Shaping a nanobody against a bacterial isomerase

The starting design was a nanobody of 118 residues, modelled with all three of its binding loops against a bacterial enzyme, 2-hydroxychromene-2-carboxylate isomerase. All structures and outcomes here were computed rather than measured, and real binding may differ.

Target sequence: MPKLTFWYELASTYSYLSAMRIDKLADEFDVTVTWRPFLLGPIFGAQGWTTSPFNLFPAKGENMWRDMERQAIKYGLPDIKHPDPFPQNTMLAARLATLGATEPWGPAFTKAMYSRQFAQGFSIATSEDVASVLQTLNLDGEALITQAQTDQTVKDTLRATTHSAQELGLYGSPSFTTEDGELFWGNDRLEDALAWAKAL

Starting nanobody: EVQLVESGGGLVQPGGSLTLSCAASGSTFDLFLMAWYRQAPGKKRELVAGIDILGITKYMDSVKGRFTISRDNAKNSVYLQMNSLRAEDTAVYYCAAKESNFSPEVYWGQGTLVTVSS

Folding the sequences together gives this model.
């Protein structure tokens, strides 16, 4: 079965759109998706200690929010809410997503975290925030958060995955890579990436 | 939370060398962006060098080729090797740490004084 890797950063707006669409599309294309969390902060590190480019360039940021609203309508998603602050600190959430990347609950956790941010406008930054999402999935939040915070393998994996993203040339989220090494960037390339993977 | 303790400051002659160390305490050093800042009297605090979780470094222009930042995750430490020191390098040097992913918070050490003088 053809494979596509979905690279996502939990703070990313356009990655929410892809996360909410990719399962149905992957089934339609008969493509298997691997969900891979990574950190955008280090990828942006060449520009110093910067925030999201949507905060650095206000006109781009305002248009991005309007575009998210248009795409939510197009995809039948709830009205877009703005988390405060934006971008959210995703270090704990990324560790949970890394822990879940090899588990059946991983994609559901990621989708719930995105919905908490962009459909409800709530924080995802704290242990309490992450725990509330894990509870909605009937998972042992205390145990998983403790493991994510203390397990060196989780930390090493997240760092290694972020390093792989850098080496593959990722510069944003969402990104999609196919088995032949093609890189697709952006929610508006998701269908193209799936079609490419299918044709291999 | 992270606590940062700098050491290695002192008096040094022009052209000399000094190594600054910063020991971090706390649970997540491996995933922090680490940096050295400096503040000379009457001037704004300025970034001197940074190193991210991938080992990628950045330097201010005036220290490139003279200063080297490095990190040792096993010892929870970051270092600044300062060579070919000049009078204008005189400042209080601060270790700083930031979670590598969109955290608004910057953790600061108390600073260590470097004086470059004959």
């Amino acid at each position: 079965m053809p494979k596509l890797t979905f690279w996502y950063e939990l703070a990313s707006t356009y990655s929410y759109l892809s996360a909410m669409r990719i399962d149905k599309l992957a089934d339609e294309f008969d493509v298997t998706v691997t969900w891979r969390p990574f950190l955008l902060g280090p990828i942006f590190g060449a520009q110093g200690w910067t925030t999201s480019p949507f905060n650095l360039f206000p006109a781009k940021g305002e248009n991005m929010w309007r575009d998210m609203e248009r795409q939510a309508i197009k995809y039948g998603l709830p009205d877009i809410k703005h988390p405060d602050p934006f971008p959210q600190n995703t270090m704990l959430a990324a560790r949970l997503a890394t822990l879940g990347a090899t588990e059946p609950w991983g994609p559901a956790f990621t989708k719930a975290m995105y919905s908490r941010q962009f459909a409800q406008g709530f924080s995802i930054a704290t242990s309490e925030d992450v725990a509330s999402v894990l509870q909605t999935l009937n998972l042992d939040g205390e145990a998983l958060i403790t493991q994510a915070q203390t397990d060196q393998t989780v930390k090493d994996t997240l760092r290694a995955t972020t390093h792989s993203a850098q080496e593959l040339g990722l510069y944003g989220s969402p990104s999609f890579t196919t088995e032949d090494g093609e890189l697709f960037w952006g929610n508006d390339r998701l269908e193209d990436a799936l079609a490419w993977a299918k044709a291999l | 939370e992270v606590q940062l303790v700098e050491s290695g400051g002192g008096l040094v002659q022009p052209g000399g060398s000094l190594t600054l160390s910063c020991a971090a305490s706390g649970s997540t050093f491996d995933l922090f962006l680490m940096a050295w800042y400096r503040q000379a009297p009457g001037k704004k605090r300025e970034l001197v060098a940074g190193i991210d979780i991938l080992g990628i470094t950045k330097y201010m222009d005036s220290v490139k080729g003279r200063f080297t930042i490095s990190r040792d995750n096993a010892k929870n430490s970051v270092y600044l090797q300062m060579n070919s020191l000049r009078a204008e390098d005189t400042a209080v040097y601060y270790c700083a740490a930031k979670e590598s992913n969109f955290s608004p918070e910057v953790y600061w050490g108390q600073g260590t004084l470097v004086t470059v003088s004959s």

Residues are numbered sequentially along each chain, without an antibody numbering scheme. In CDR1, the nanobody's L31 lay against target residues M91, R95 and K155, while its D30 hydrogen-bonded to target Q152. In CDR2, I53 and L54 rested on target P42. CDR3 supplied hydrogen bonds through E99 and N101, and set the ring of F102 among the target's E9, A11, L40, F44 and P87.

Each mutant was built on the best design so far, called the reference, and compared with it. The starting design was the first reference.

The first mutant, A35Y in CDR1, reduced predicted binding. The alanine had made no lasting contact with the target, and with tyrosine the nanobody could not be placed reliably. A large ring may have crowded the neighboring loops, but the contacts do not establish a cause.

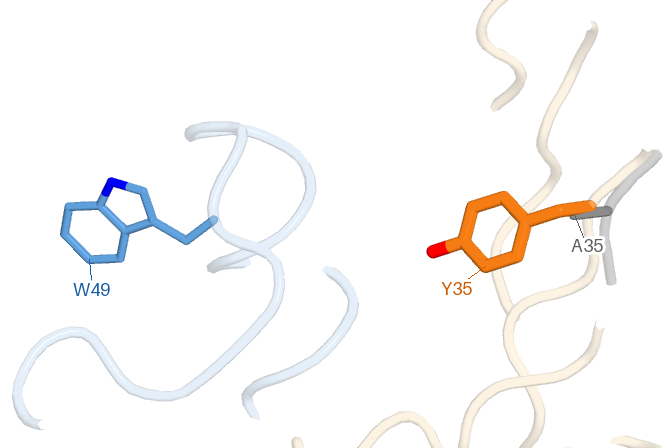
A35Y near target W49, with the old side chain in gray, the new one in orange and target residues in blue. Only one of the repeated predictions is pictured each time, with dashes for its possible hydrogen bonds; the text goes by what most predictions agree on, which may be fewer bonds.

With L33F+N101K, in CDR1 and CDR3, predicted binding was greatly reduced. L33 had no steady partner, but N101 had hydrogen-bonded to target E9 and T90 and to the backbone of L40 and G41. The mutant had no dependable pose. Asparagine's short amide can both donate and accept hydrogen bonds, whereas lysine is longer and only donates. That makes N101K a plausible cause, though the two changes were not separated.

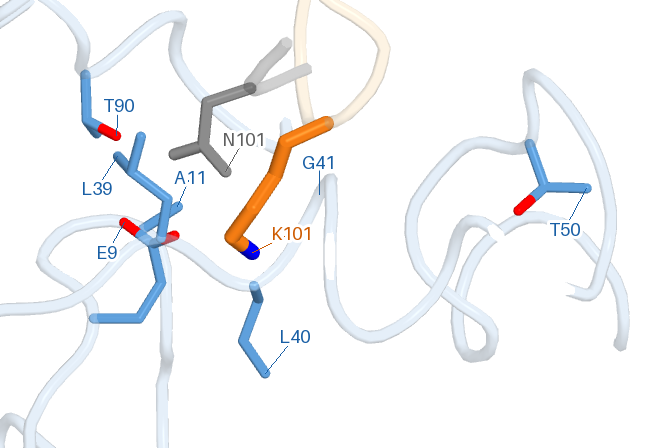
N101K laid onto the earlier design's pose, among target E9, L39, L40, G41 and T90.

Pairing changes in the same two loops as D30E+S100F reduced predicted binding. D30 had bonded to target Q152 while sitting near the like charge of target D156, and S100 had rested on target P42. Glutamate keeps the charge on a longer arm, and phenylalanine needs far more room than serine. Either could have upset the fit, and the modelled complex was too uncertain to say which.

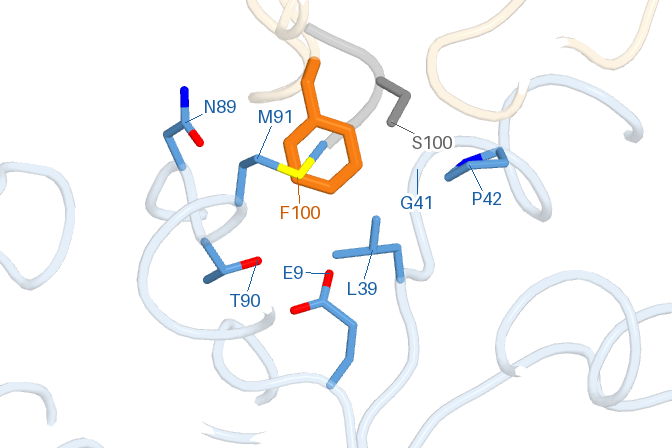
S100F with nearby target residues, including L39, G41, P42 and M91.

K98W, in CDR3, sharply reduced predicted binding. The lysine had no steady target contact in this reference, so no lost bond explains the result. Perhaps a rigid indole could not fit where a flexible, charged chain had, but the mutant gave no trustworthy arrangement in which to check.

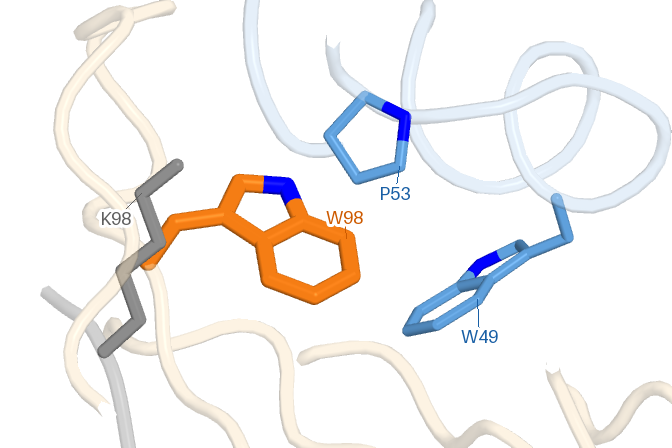
K98W beside target W49 and P53.

Predicted binding was reduced by I53V in CDR2. Isoleucine had leaned on target P42, and with valine the nanobody's position became uncertain. Valine is only one carbon smaller, which suggests that the full reach of isoleucine mattered for meeting the proline ring.

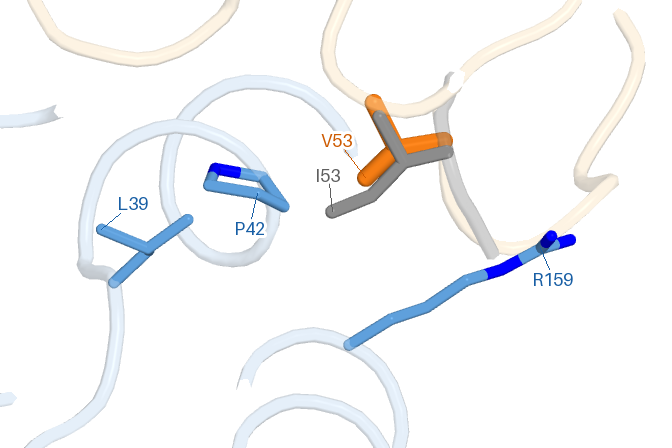
I53V with target L39, P42 and R159.

N101Y reduced predicted binding. The asparagine had combined its hydrogen bonds with nonpolar contact to target L39 and M91, and no convincing pose emerged with tyrosine. Tyrosine can hydrogen-bond too, but its hydroxyl sits at the far end of a ring, probably too far out to stand in for a compact amide.

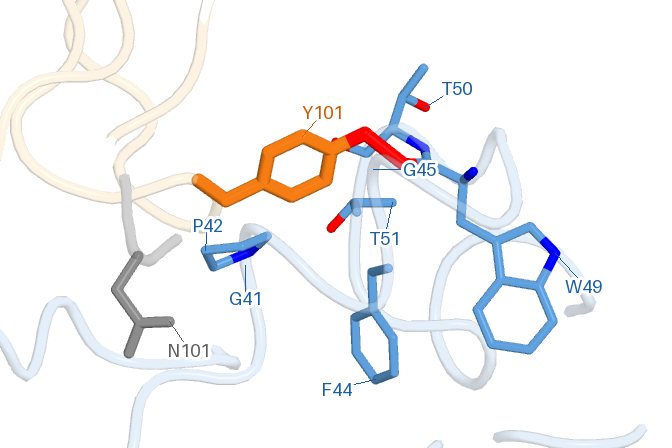
N101Y with target residues including G41, F44, W49 and T51.

Next came I56T+F102L, in CDR2 and CDR3, and predicted binding improved. I56 had only grazed target Q166, and threonine made no steady contact. L102 kept the phenylalanine's contacts with target E9, L40, F44 and P87, gave up A11, and added a backbone hydrogen bond with target T51. Elsewhere, D30 gained a salt bridge to target K155, K98 bonded to the backbone of target T50, and S103 met target N89. L54 lost touch with target T162, as did S100 with target P42.

A smaller hydrophobic residue at 102 may have let the loops settle differently, although the benefit cannot be assigned to either change alone. Both were carried into the new reference.

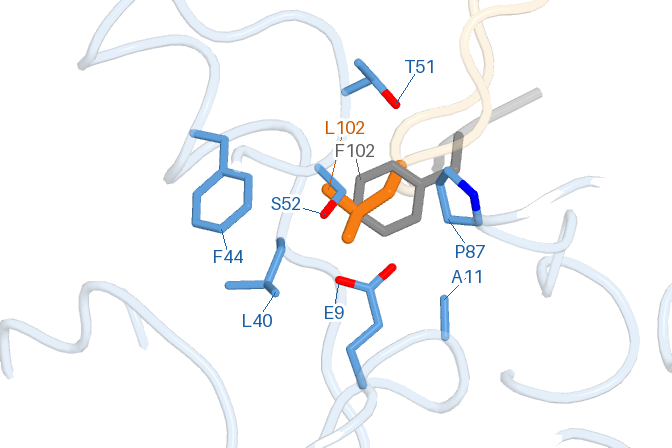
F102L among target residues including L40, F44, T51 and P87.

On that background, N101F greatly reduced predicted binding. N101 now hydrogen-bonded to target N89 and lay against target M91, while the phenylalanine mutant had no well-defined placement. Its ring cannot supply that bond. Together with the tyrosine result, this suggests that the position suits a side chain that is both small and polar.

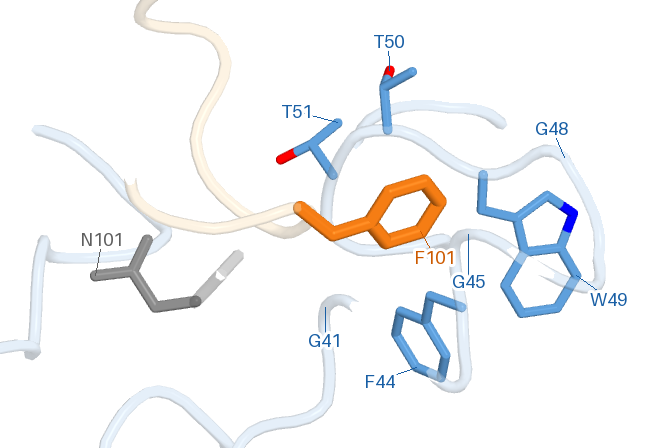
N101F laid onto the earlier design's pose, near target G41, F44, G45, W49 and T50.

G55D in CDR2 left predicted binding essentially unchanged. Neither glycine nor aspartate held a contact with the target, although neighboring L54 regained target T162. The position seemed to tolerate a charge without profiting from it, and the change was not kept.

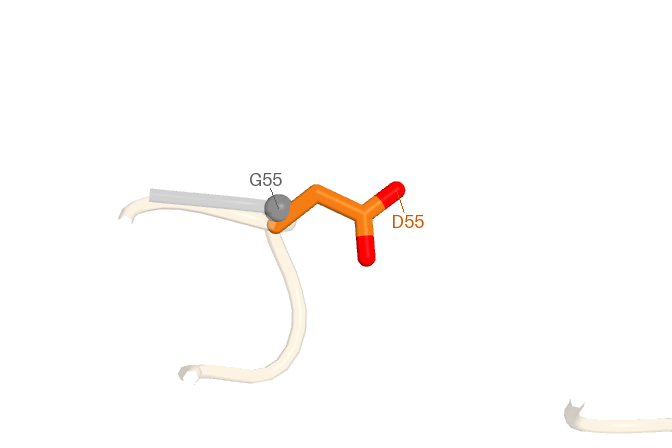
G55D, with no target residue close enough to be drawn.

With L33D in CDR1, predicted binding was greatly improved. Leucine had no steady target contact, and aspartate only brushed target G41. Elsewhere, L54 recovered its contact with target T162 and K98 settled against target T50. These modest gains do not fully explain so large an effect. One possibility is that a shorter, polar side chain helped the surrounding loops seat themselves. This mutant became the reference.

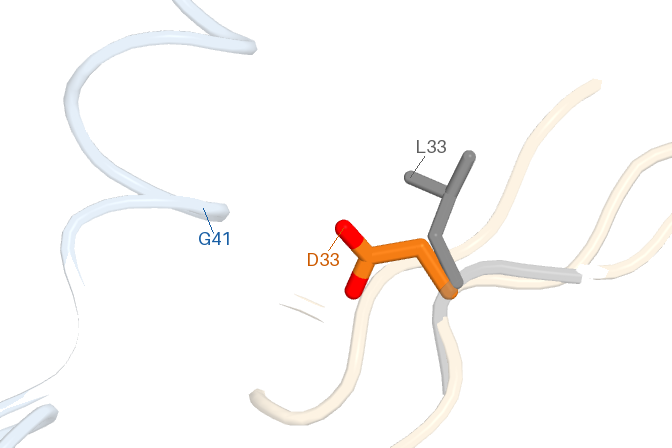
L33D next to target G41.

D30R+L102R strongly reduced predicted binding. D30 had held a hydrogen bond to target Q152 and a salt bridge to target K155, while L102 had nestled among target L40, F44, S52 and P87. No reliable complex was obtained with the arginines. At 30, a positive charge might have suited target D156 but would face the lysine, and at 102 it would enter a largely nonpolar patch. Either or both could have been costly.

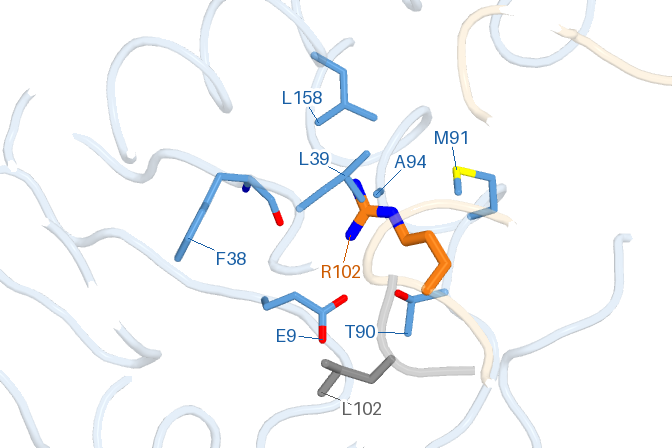
L102R laid onto the earlier design's pose, with target residues including E9, L39, T90 and M91.

Predicted binding was much reduced with S100H. In this reference, the backbone of S100 hydrogen-bonded to the backbone of target G41, and with histidine the docking became doubtful. Such a bond needs the two main chains close together, so a small side chain probably helps by staying out of the way. The earlier mutant containing S100F is consistent with that reading.

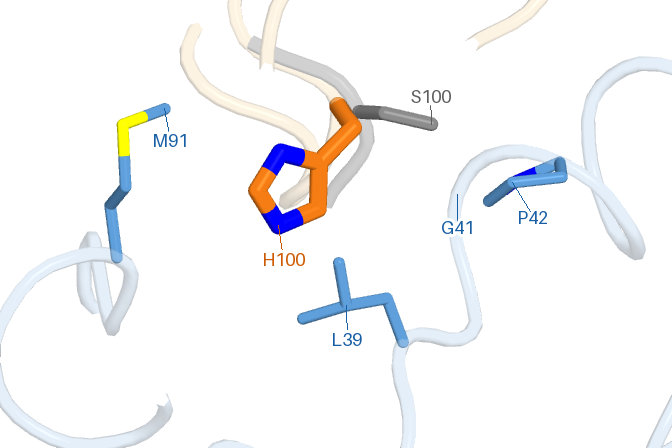
S100H with target L39, G41, P42 and M91.

The CDR2 change D52V brought a large reduction in predicted binding. The aspartate had been lying against target P42, and the valine mutant found no clear orientation. A hydrophobic residue might look like a natural partner for proline, but aspartate's shape or polarity may have supported the loop in a way that branched valine could not.

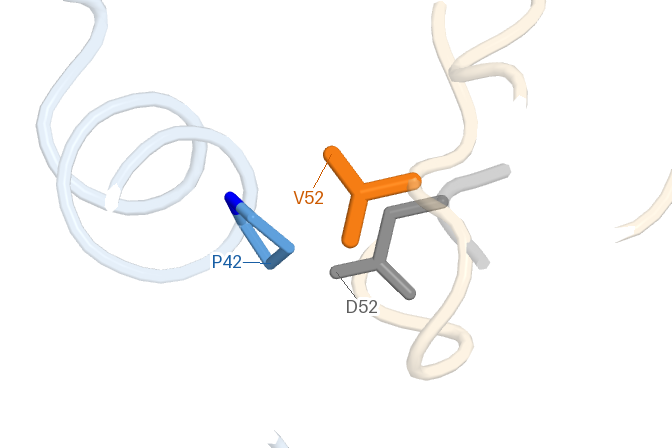
D52V beside target P42.

T28D, in CDR1, improved predicted binding. Threonine had only skimmed target R95 and K155, whereas aspartate formed a salt bridge with R95. The likely reason is charge complementarity, since an acidic group now faced a basic part of the target. The change joined the reference.

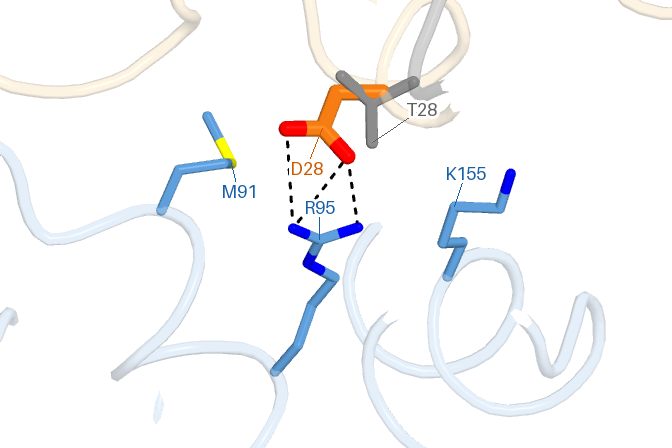
T28D with target M91, R95 and K155.

For D52L+S103L, in CDR2 and CDR3, predicted binding was greatly reduced. D52 had touched target P42 and S103 had touched target N89, and where the leucines would sit remained unresolved. The result echoes D52V in arguing against a greasy residue at 52, but extra bulk at 103 may have contributed.

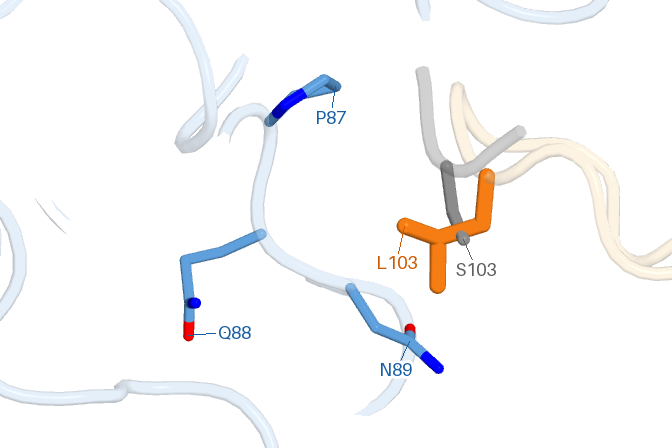
S103L near target P87, Q88 and N89.

The adjacent CDR3 changes K98H+E99Y sharply reduced predicted binding. K98 had lain along target T50 and bonded to its backbone, while histidine scarcely reached it. Y99 stayed against target M91 and touched N89, but lacked the glutamate's hydrogen bond to that residue. The backbone bond between S100 and target G41 also disappeared. The rings seem to have cost the loop several polar anchors, though the share of each change is unknown.

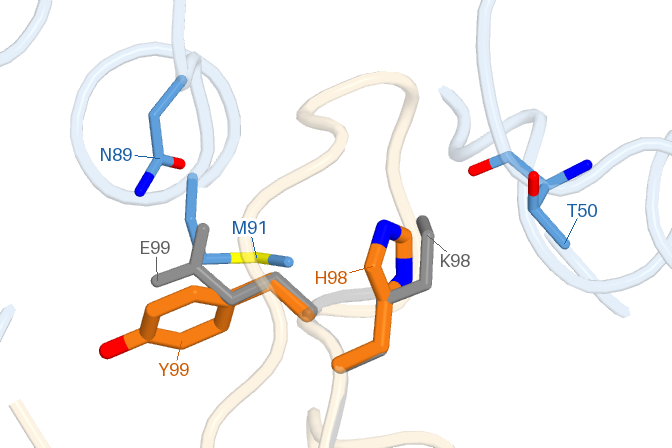
K98H and E99Y with target T50, N89 and M91.

The best design overall carried T28D+L33D+I56T+F102L. Its predicted binding was greatly improved over the start, and its interface was modelled with confidence.

Final nanobody: EVQLVESGGGLVQPGGSLTLSCAASGSDFDLFDMAWYRQAPGKKRELVAGIDILGTTKYMDSVKGRFTISRDNAKNSVYLQMNSLRAEDTAVYYCAAKESNLSPEVYWGQGTLVTVSS

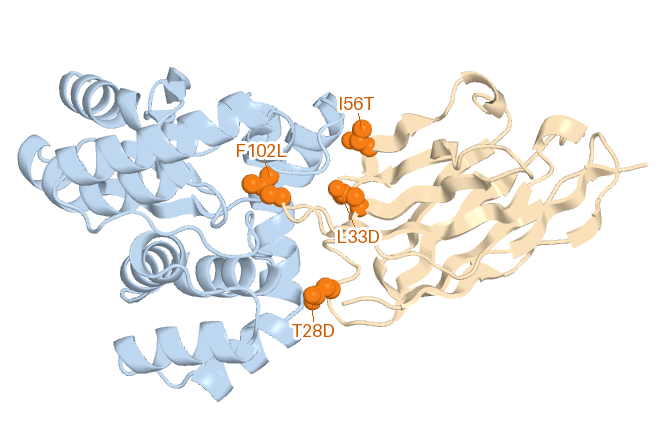
The whole final complex, with the target in pale blue, the nanobody in pale orange and side chains that differ from the start as orange spheres.

Against this target, the predictions favor an acidic CDR1. In the final model, nanobody D28 paired with target R95 and D30 with target K155 and R159, while L31 provided nonpolar contact with target M91. Aspartate was also strongly preferred to leucine at 33, despite little direct contact. In CDR2, the favored arrangement was D52, I53 and L54 gathered around target P42, with the leucine extending to the target helix bearing T162, H163 and Q166.

In CDR3, the predictions favor a polar stretch followed by a hydrophobic anchor: a long lysine at 98 to reach target T50, E99 and N101 to bond with target N89, and a small residue at 100 beside target G41. Leucine at 102, which arrived together with T56, suited the patch formed by target L40, F44 and P87. The predictions argue against aromatic rings at nanobody positions 35, 98, 100 and 101, a hydrophobic replacement for D52, shortening I53 to valine, and placing arginines at 30 and 102 together.